Student: What is the target, and where is the site?

Tutor: It is FliJ, a flagellar export protein from an unclassified alphaproteobacterium. The site is a helical surface mixing hydrophobic and charged side chains.

Student: The target sequence is: MSMSQSRLRQHRWELDERRRFLAGLEALAARLRRDAQRLHWEIEEETGAGRSEQKTGVVYPIFVEPLLERRKKLERSIADIEAQIIEARETVATAEQELTLHEAAWANRGKGNAAAARRLRR

The starting binder, a nanobody, is: EVQLVESGGGLVQPGGSLRLSCVGSGRPYPSSTVGWYRQAPGQEPEFLARIRLFRNPKYADSVKGRFTISRDLAKSTVYLQMDYLKPEDTAVYYCNAWIILDFTEAWGQGTQVTVSS

Tutor: All structures and outcomes here are model predictions, untested by experiment. Numbering runs sequentially along each chain, not by an antibody scheme. Substituted residues are the binder's, and their contact partners are the target's. Each step is compared with the parent, the best design so far.

Student: In CDR3, Trp98 lies against Lys73 and Arg76 and hydrogen-bonds to Ser77, while Glu105 grazes Arg76. Does W98T/E105D leave binding intact?

Tutor: No, predicted binding is severely impaired, with no reliable pose. Threonine probably cannot cover the long lysine and arginine stems as tryptophan does.

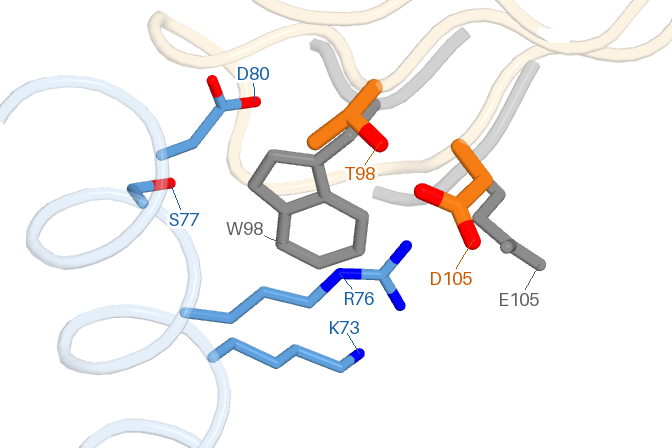
W98T/E105D is overlaid on the parent's pose near target Lys73, Arg76 and Ser77, with old side chains gray, new ones orange and target residues blue. Dashes in these pictures mark polar contacts in a single prediction; the discussion ignores those that don't recur across predictions.

Student: Arg55 in CDR2 contacts Glu87 near the like-charged Arg18; Phe103 in CDR3 touches Leu32, Lys73, Leu74 and Ser77. How does R55Q/F103I compare?

Tutor: It is predicted to bind far worse, without a trustworthy pose. Any relief of charge repulsion seems outweighed, though either substitution could be responsible.

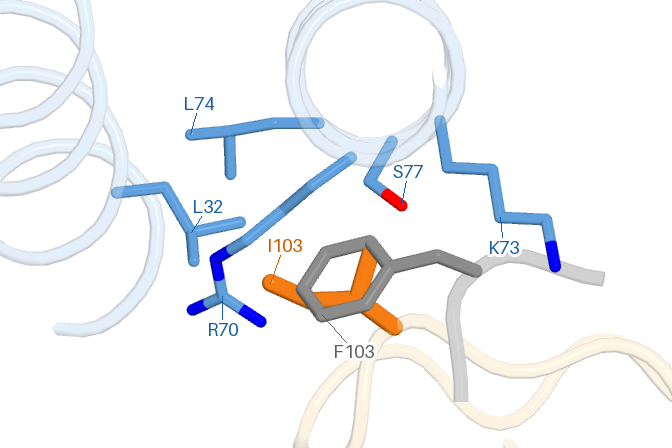
F103I is shown with target Leu32, Lys73 and Leu74.

Student: What's the outcome of R55L/E105V, at the residues beside Glu87 and Arg76?

Tutor: A large predicted reduction, with no settled placement. Both lose charges that may suit those oppositely charged neighbors.

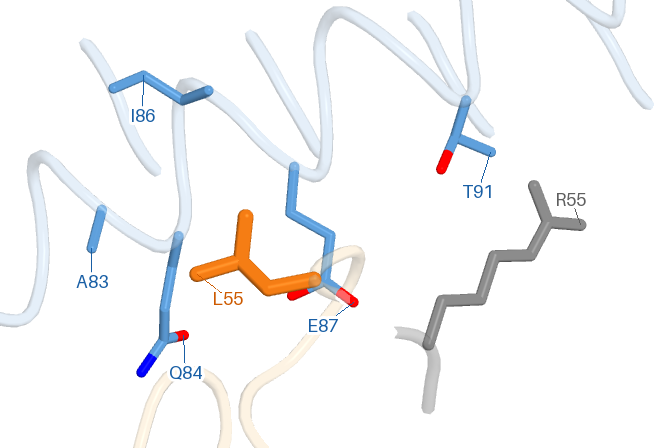
R55L is overlaid on the parent's pose near target Gln84 and Glu87.

Student: Phe54 in CDR2 brushes Arg18 and Glu87, and Trp98 meets Lys73, Arg76 and Ser77. True or false: F54W/W98Y would cost binding.

Tutor: True, heavily, in the prediction, and no dependable pose emerges. Keeping both positions aromatic is apparently insufficient.

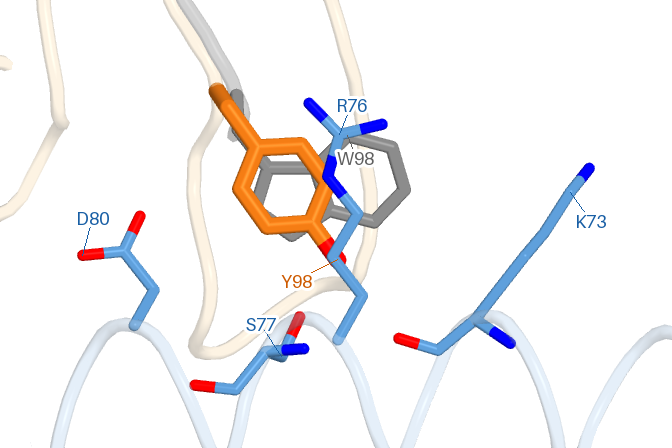
W98Y is overlaid on the parent's pose near target Lys73, Arg76 and Ser77.

Student: Arg52 in CDR2 rests against Gln84, and Phe103 against Leu32, Lys73, Leu74 and Ser77. Would ordering R52G/F103L give me a better binder?

Tutor: Yes, a better one by prediction, and it becomes the parent. Gly52 only skims Gln84, and Leu103 meets Arg70, Lys73 and Leu74. Binder Leu53 trades Phe21 for Leu25 and gains a backbone hydrogen bond to Gln84; binder Leu101 reaches Arg31, while Ile100 leaves Asp80. Less bulk may let the loops settle, but neither substitution can take sole credit.

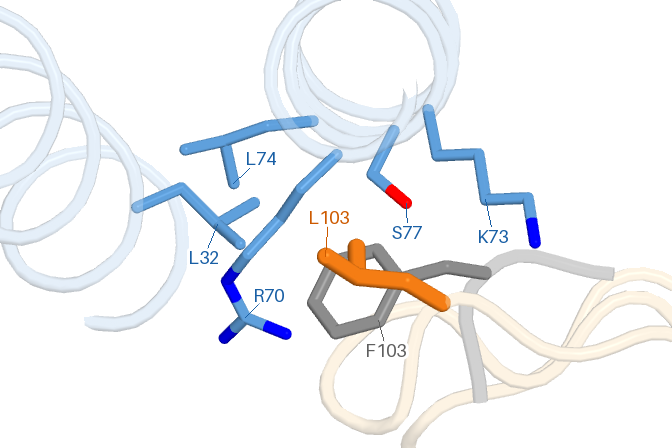
F103L is shown with target Arg70, Lys73 and Leu74.

Student: Leu53 in CDR2 now touches Leu25 and Gln84, and Trp98 keeps its partners. Does L53T/W98Q leave binding intact?

Tutor: No, modelled binding suffers badly, and the pose is unresolved. Smaller polar side chains probably give up useful nonpolar contact.

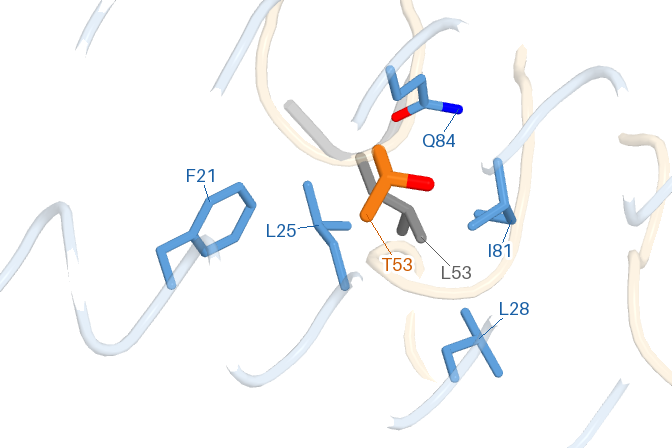
L53T is overlaid on the parent's pose near target Leu25 and Gln84.

Student: In CDR3, Ile100 touches Leu28 and Ile81 and bonds through its backbone to Ser77; Leu101 touches Leu28, Arg31 and Leu32. How does I100L/L101P compare?

Tutor: Expected binding is far worse, with no credible pose. Proline may distort the loop, or leucine may fit poorly without isoleucine's branching near the backbone.

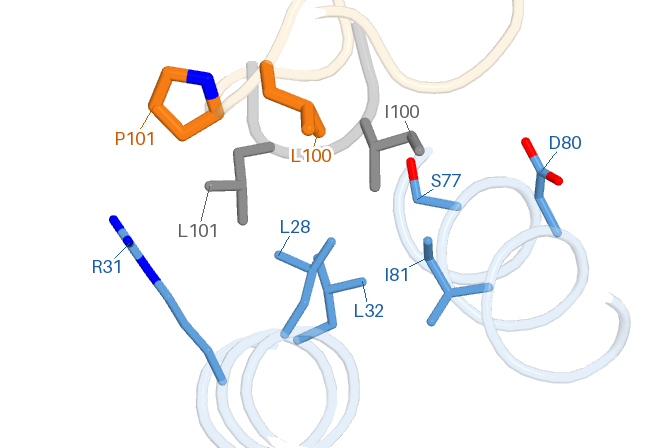
I100L/L101P is overlaid on the parent's pose near target Leu28, Arg31 and Ile81.

Student: Gly52 skims Gln84, and Lys58 in CDR2 forms a salt bridge with Glu87. What's the outcome of G52T/K58N?

Tutor: A predicted reduction. Thr52 rests against Gln84, but Asn58 has no lasting contact, and binder Leu53 loses Leu25. The missing salt bridge or added bulk could explain it.

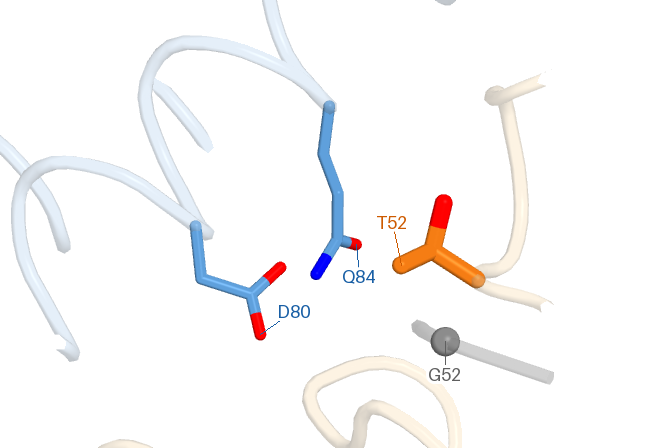
G52T is shown with target Asp80 and Gln84.

Student: Trp98 lies along Lys73 and Arg76, and Leu103 along Arg70, Lys73 and Leu74. True or false: W98D/L103H would cost binding.

Tutor: True; the computed loss is large, and no pose is convincing. Aspartate might seem suited to this basic patch, but covering its nonpolar stems probably matters more.

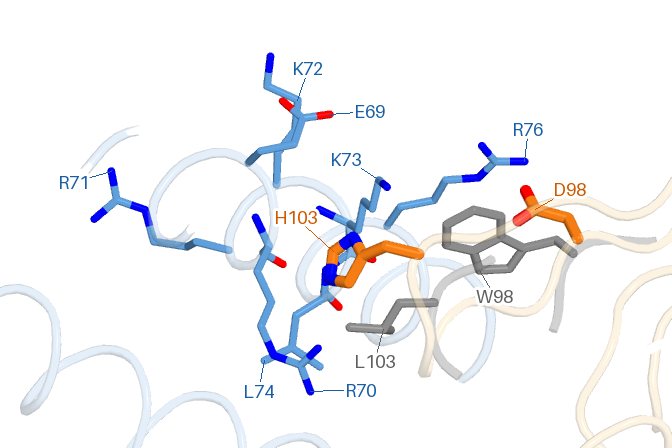
W98D/L103H is overlaid on the parent's pose near target Arg70, Lys73 and Arg76.

Student: Phe54 now touches Phe21, Ala88 and Thr91, with a backbone bond to Gln84; Leu103 sits by Leu74. Would ordering F54R/L103M give me a better binder?

Tutor: No, a far worse one in the model, lacking a reliable pose. Arginine may suit those uncharged neighbors poorly, or flexible methionine may fit less snugly.

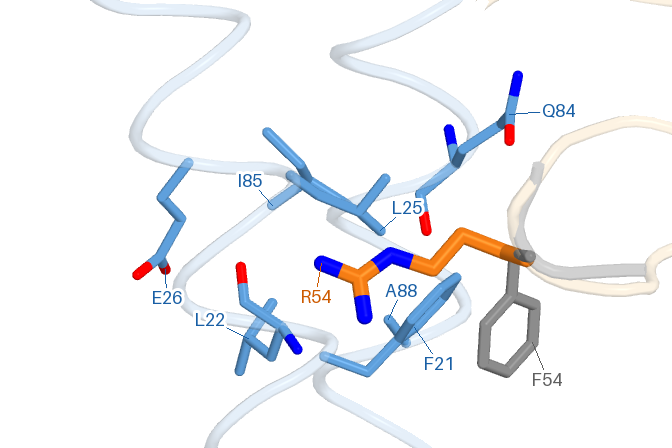
F54R is overlaid on the parent's pose near target Phe21, Leu25 and Ala88.

Student: Does L53R/W98H leave binding intact, given Leu53's contact with Leu25 and Trp98's with Lys73, Arg76 and Ser77?

Tutor: No, predicted binding falls sharply and the pose shifts. Arg53 bridges to Glu17 and touches Phe21, and His98 hydrogen-bonds to Asp80. Binder Thr33, Asn56 and Ile100 lose hydrogen bonds to Asp80, Glu87 and Ser77, respectively. The new contacts apparently cannot replace that network.

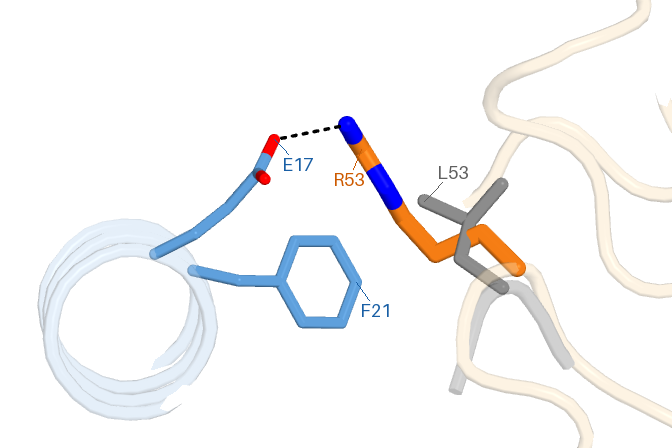
L53R is shown with target Glu17 and Phe21, the parent overlaid on the new pose.

Student: Lys58 pairs with Glu87, and Glu105 grazes Arg76. How does K58I/E105D compare?

Tutor: It is predicted to bind far worse. Asp105 gains a salt bridge to Arg76, but Ile58 makes no steady contact. Both steps removing Lys58 lose ground, suggesting its charge helps this parent.

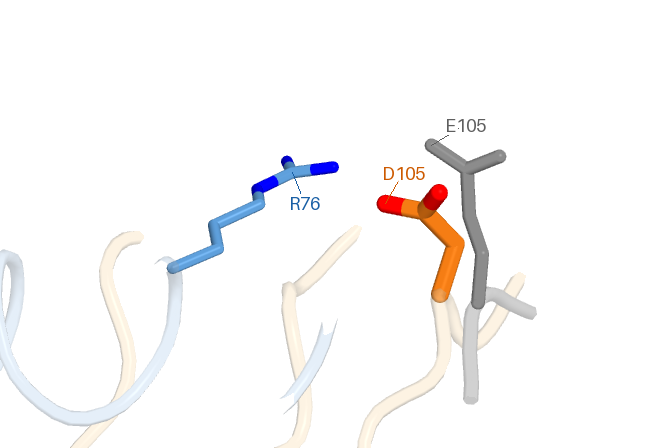
E105D is shown with target Arg76.

Student: Leu53 touches Leu25, and Phe54 touches Phe21, Ala88 and Thr91. What's the outcome of swapping them, L53F/F54L?

Tutor: A reduction in modelled binding. Phe53 meets Phe21 and keeps the backbone bond to Gln84, while Leu54 lies against Glu87 and Ala88. The composition is unchanged, so placement seems to matter.

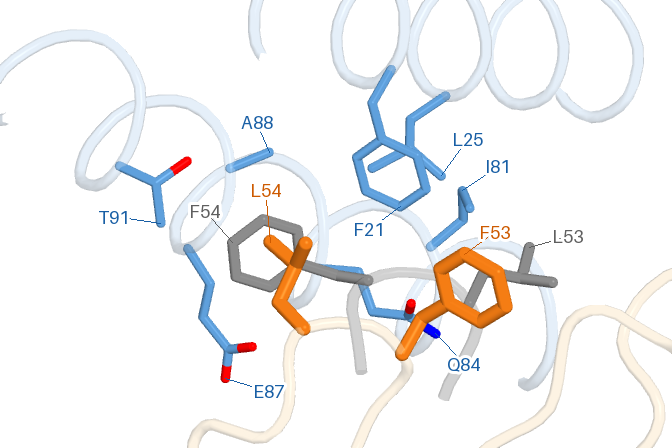
L53F/F54L is shown with target Phe21, Gln84, Glu87 and Ala88.

Student: True or false: F54K/L103M, at the residues beside Phe21 and Leu74, would cost binding.

Tutor: True, a large predicted loss, with no firm pose. This echoes F54R/L103M, but since both contain methionine, the positive charge cannot be singled out.

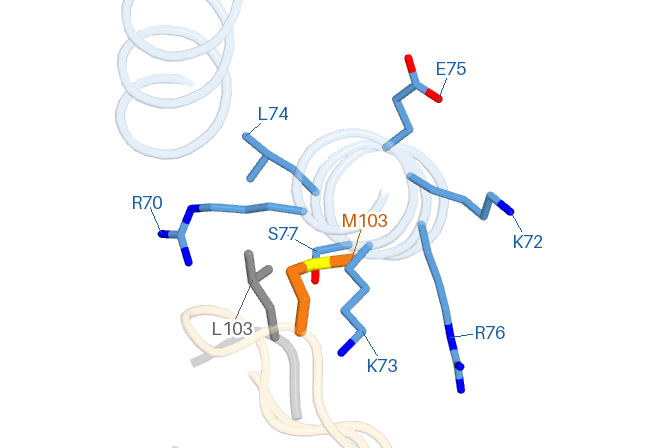
L103M is overlaid on the parent's pose near target Arg70, Lys73 and Leu74.

Student: Pro57 in CDR2 has no steady partner, and Ile100 touches Leu28, Ile81 and Ser77. Would ordering P57A/I100V give me a better binder?

Tutor: Yes, predicted binding improves, making this the parent. Ala57 brushes Glu87; Val100 touches Leu32 and Ile81 and keeps the Ser77 bond. Binder Arg50 gains a salt bridge to Glu87, Asn56 bonds to Gln84, and Leu53 moves from Leu25 to Ile81. Valine preserves isoleucine's branching, and removing proline may relax CDR2; either could help.

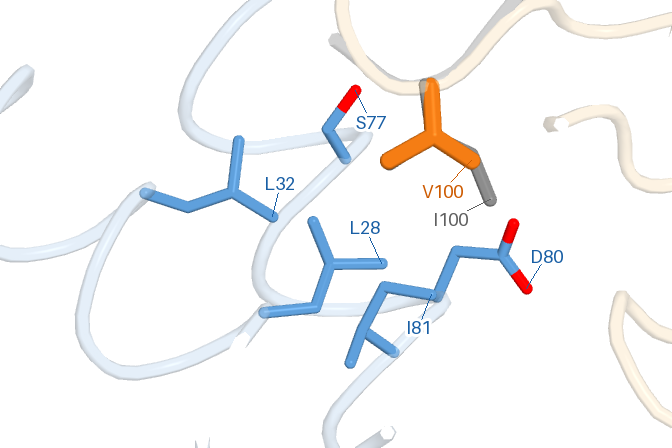
I100V is shown with target Leu32, Ser77 and Ile81.

Student: Phe54 now touches Phe21, Gly24 and Leu25, and Leu101 touches Leu28 and Arg31. Does F54A/L101Q leave binding intact?

Tutor: No, it is greatly impaired in the prediction. Ala54 sits against Glu87, Gln101 keeps only Leu28, and binder Arg50 loses its salt bridge. Polar glutamine may suit the leucine-rich patch poorly.

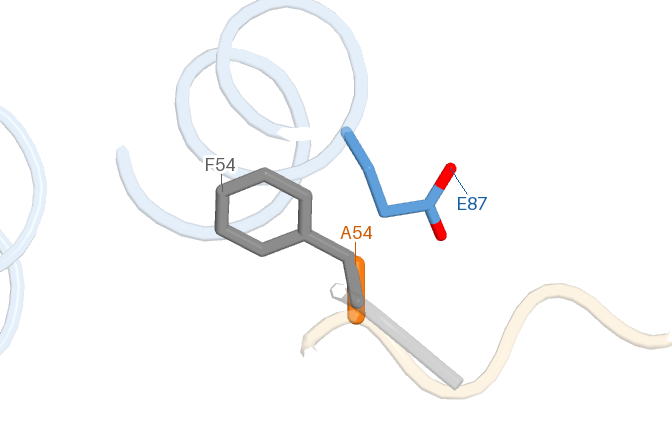
F54A is shown with target Glu87, the parent overlaid on the new pose.

Student: Tyr29 in CDR1 has no steady contact, and Phe54 lies by Phe21, Gly24 and Leu25. How does Y29F/F54A compare?

Tutor: It is predicted to bind better and becomes the parent. Phe29 stays off the target, Ala54 touches Phe21, and binder Val100 gains Leu28, while Leu53 loses Ile81 and Asn56 its Gln84 bond. The contacts don't clearly explain the gain. Alanine can be tolerated at 54, which points to L101Q in the previous step, unless Y29F compensates here.

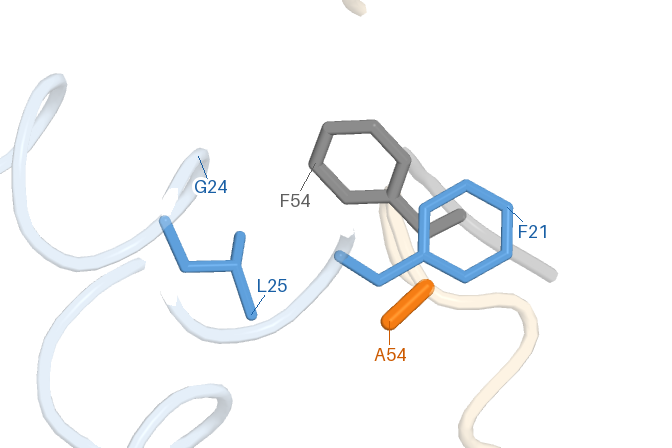
F54A is shown with target Phe21, Gly24 and Leu25.

Student: Arg55 now bridges to Glu17 and touches Phe21; Asn56 touches Gln84 and hydrogen-bonds to Glu87. What's the outcome of R55G/N56R?

Tutor: A large predicted reduction. Gly55 loses steady contact, while Arg56 lies against Glu87 and bonds to Thr91. Arginine one position along apparently cannot replace the link to Glu17 and Phe21.

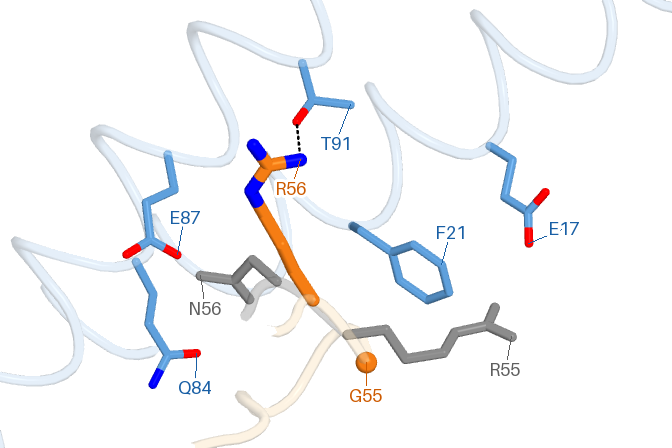
R55G/N56R is shown with target Glu17, Phe21, Glu87 and Thr91.

Student: In this parent, Leu53 bonds through its backbone to Gln84, and Trp98 still meets Lys73, Arg76 and Ser77. True or false: L53R/W98H would cost binding here.

Tutor: True, the expected loss is large, this time without a reliable pose. Histidine probably offers too little surface, though Arg53 may contribute.

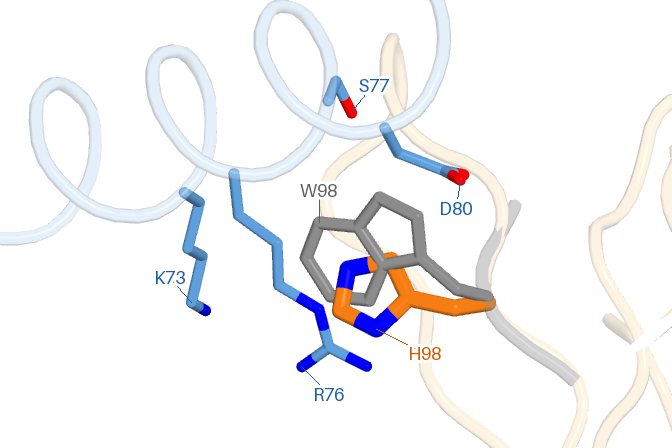
W98H is overlaid on the parent's pose near target Lys73, Arg76 and Ser77.

Student: Which design is best overall?

Tutor: The one carrying Y29F/R52G/F54A/P57A/I100V/F103L, predicted to bind far better than the start, with a confidently modelled interface.

Its sequence is: EVQLVESGGGLVQPGGSLRLSCVGSGRPFPSSTVGWYRQAPGQEPEFLARIGLARNAKYADSVKGRFTISRDLAKSTVYLQMDYLKPEDTAVYYCNAWIVLDLTEAWGQGTQVTVSS

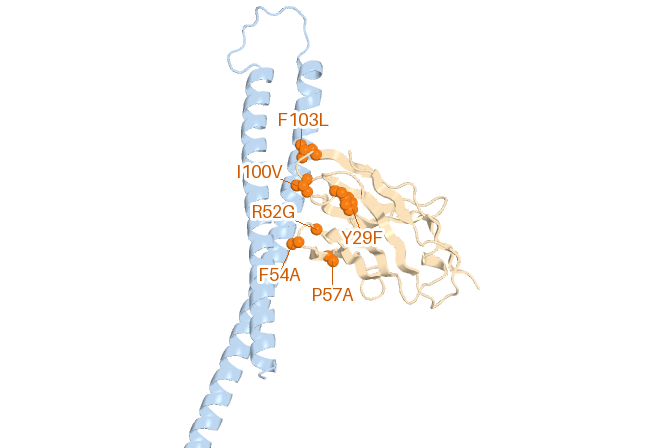
The final complex shows the target in pale blue and the binder in pale orange, with side chains differing from the start as orange spheres.

Student: What does this target want from a binder?

Tutor: The predictions favor a nonpolar CDR3: Trp98 across target Lys73 and Arg76, compact Val100 and Leu101 at the patch around target Leu28, and Leu103 against target Arg70, Lys73 and Leu74.

Polar partners complete the interface. Binder Thr33 and the Leu53 backbone bond to target Gln84, binder Arg50 and Asn56 engage Glu87, Arg55 pairs with Glu17, and Glu105 with Arg76. Small residues suffice at binder positions 52, 54 and 57.

The predictions discourage replacing binder Trp98, Arg55 or Lys58, putting polar residues at 101 or 103, and trading an established network for a new salt bridge. Since substitutions always come in pairs here, each single-position preference remains an inference.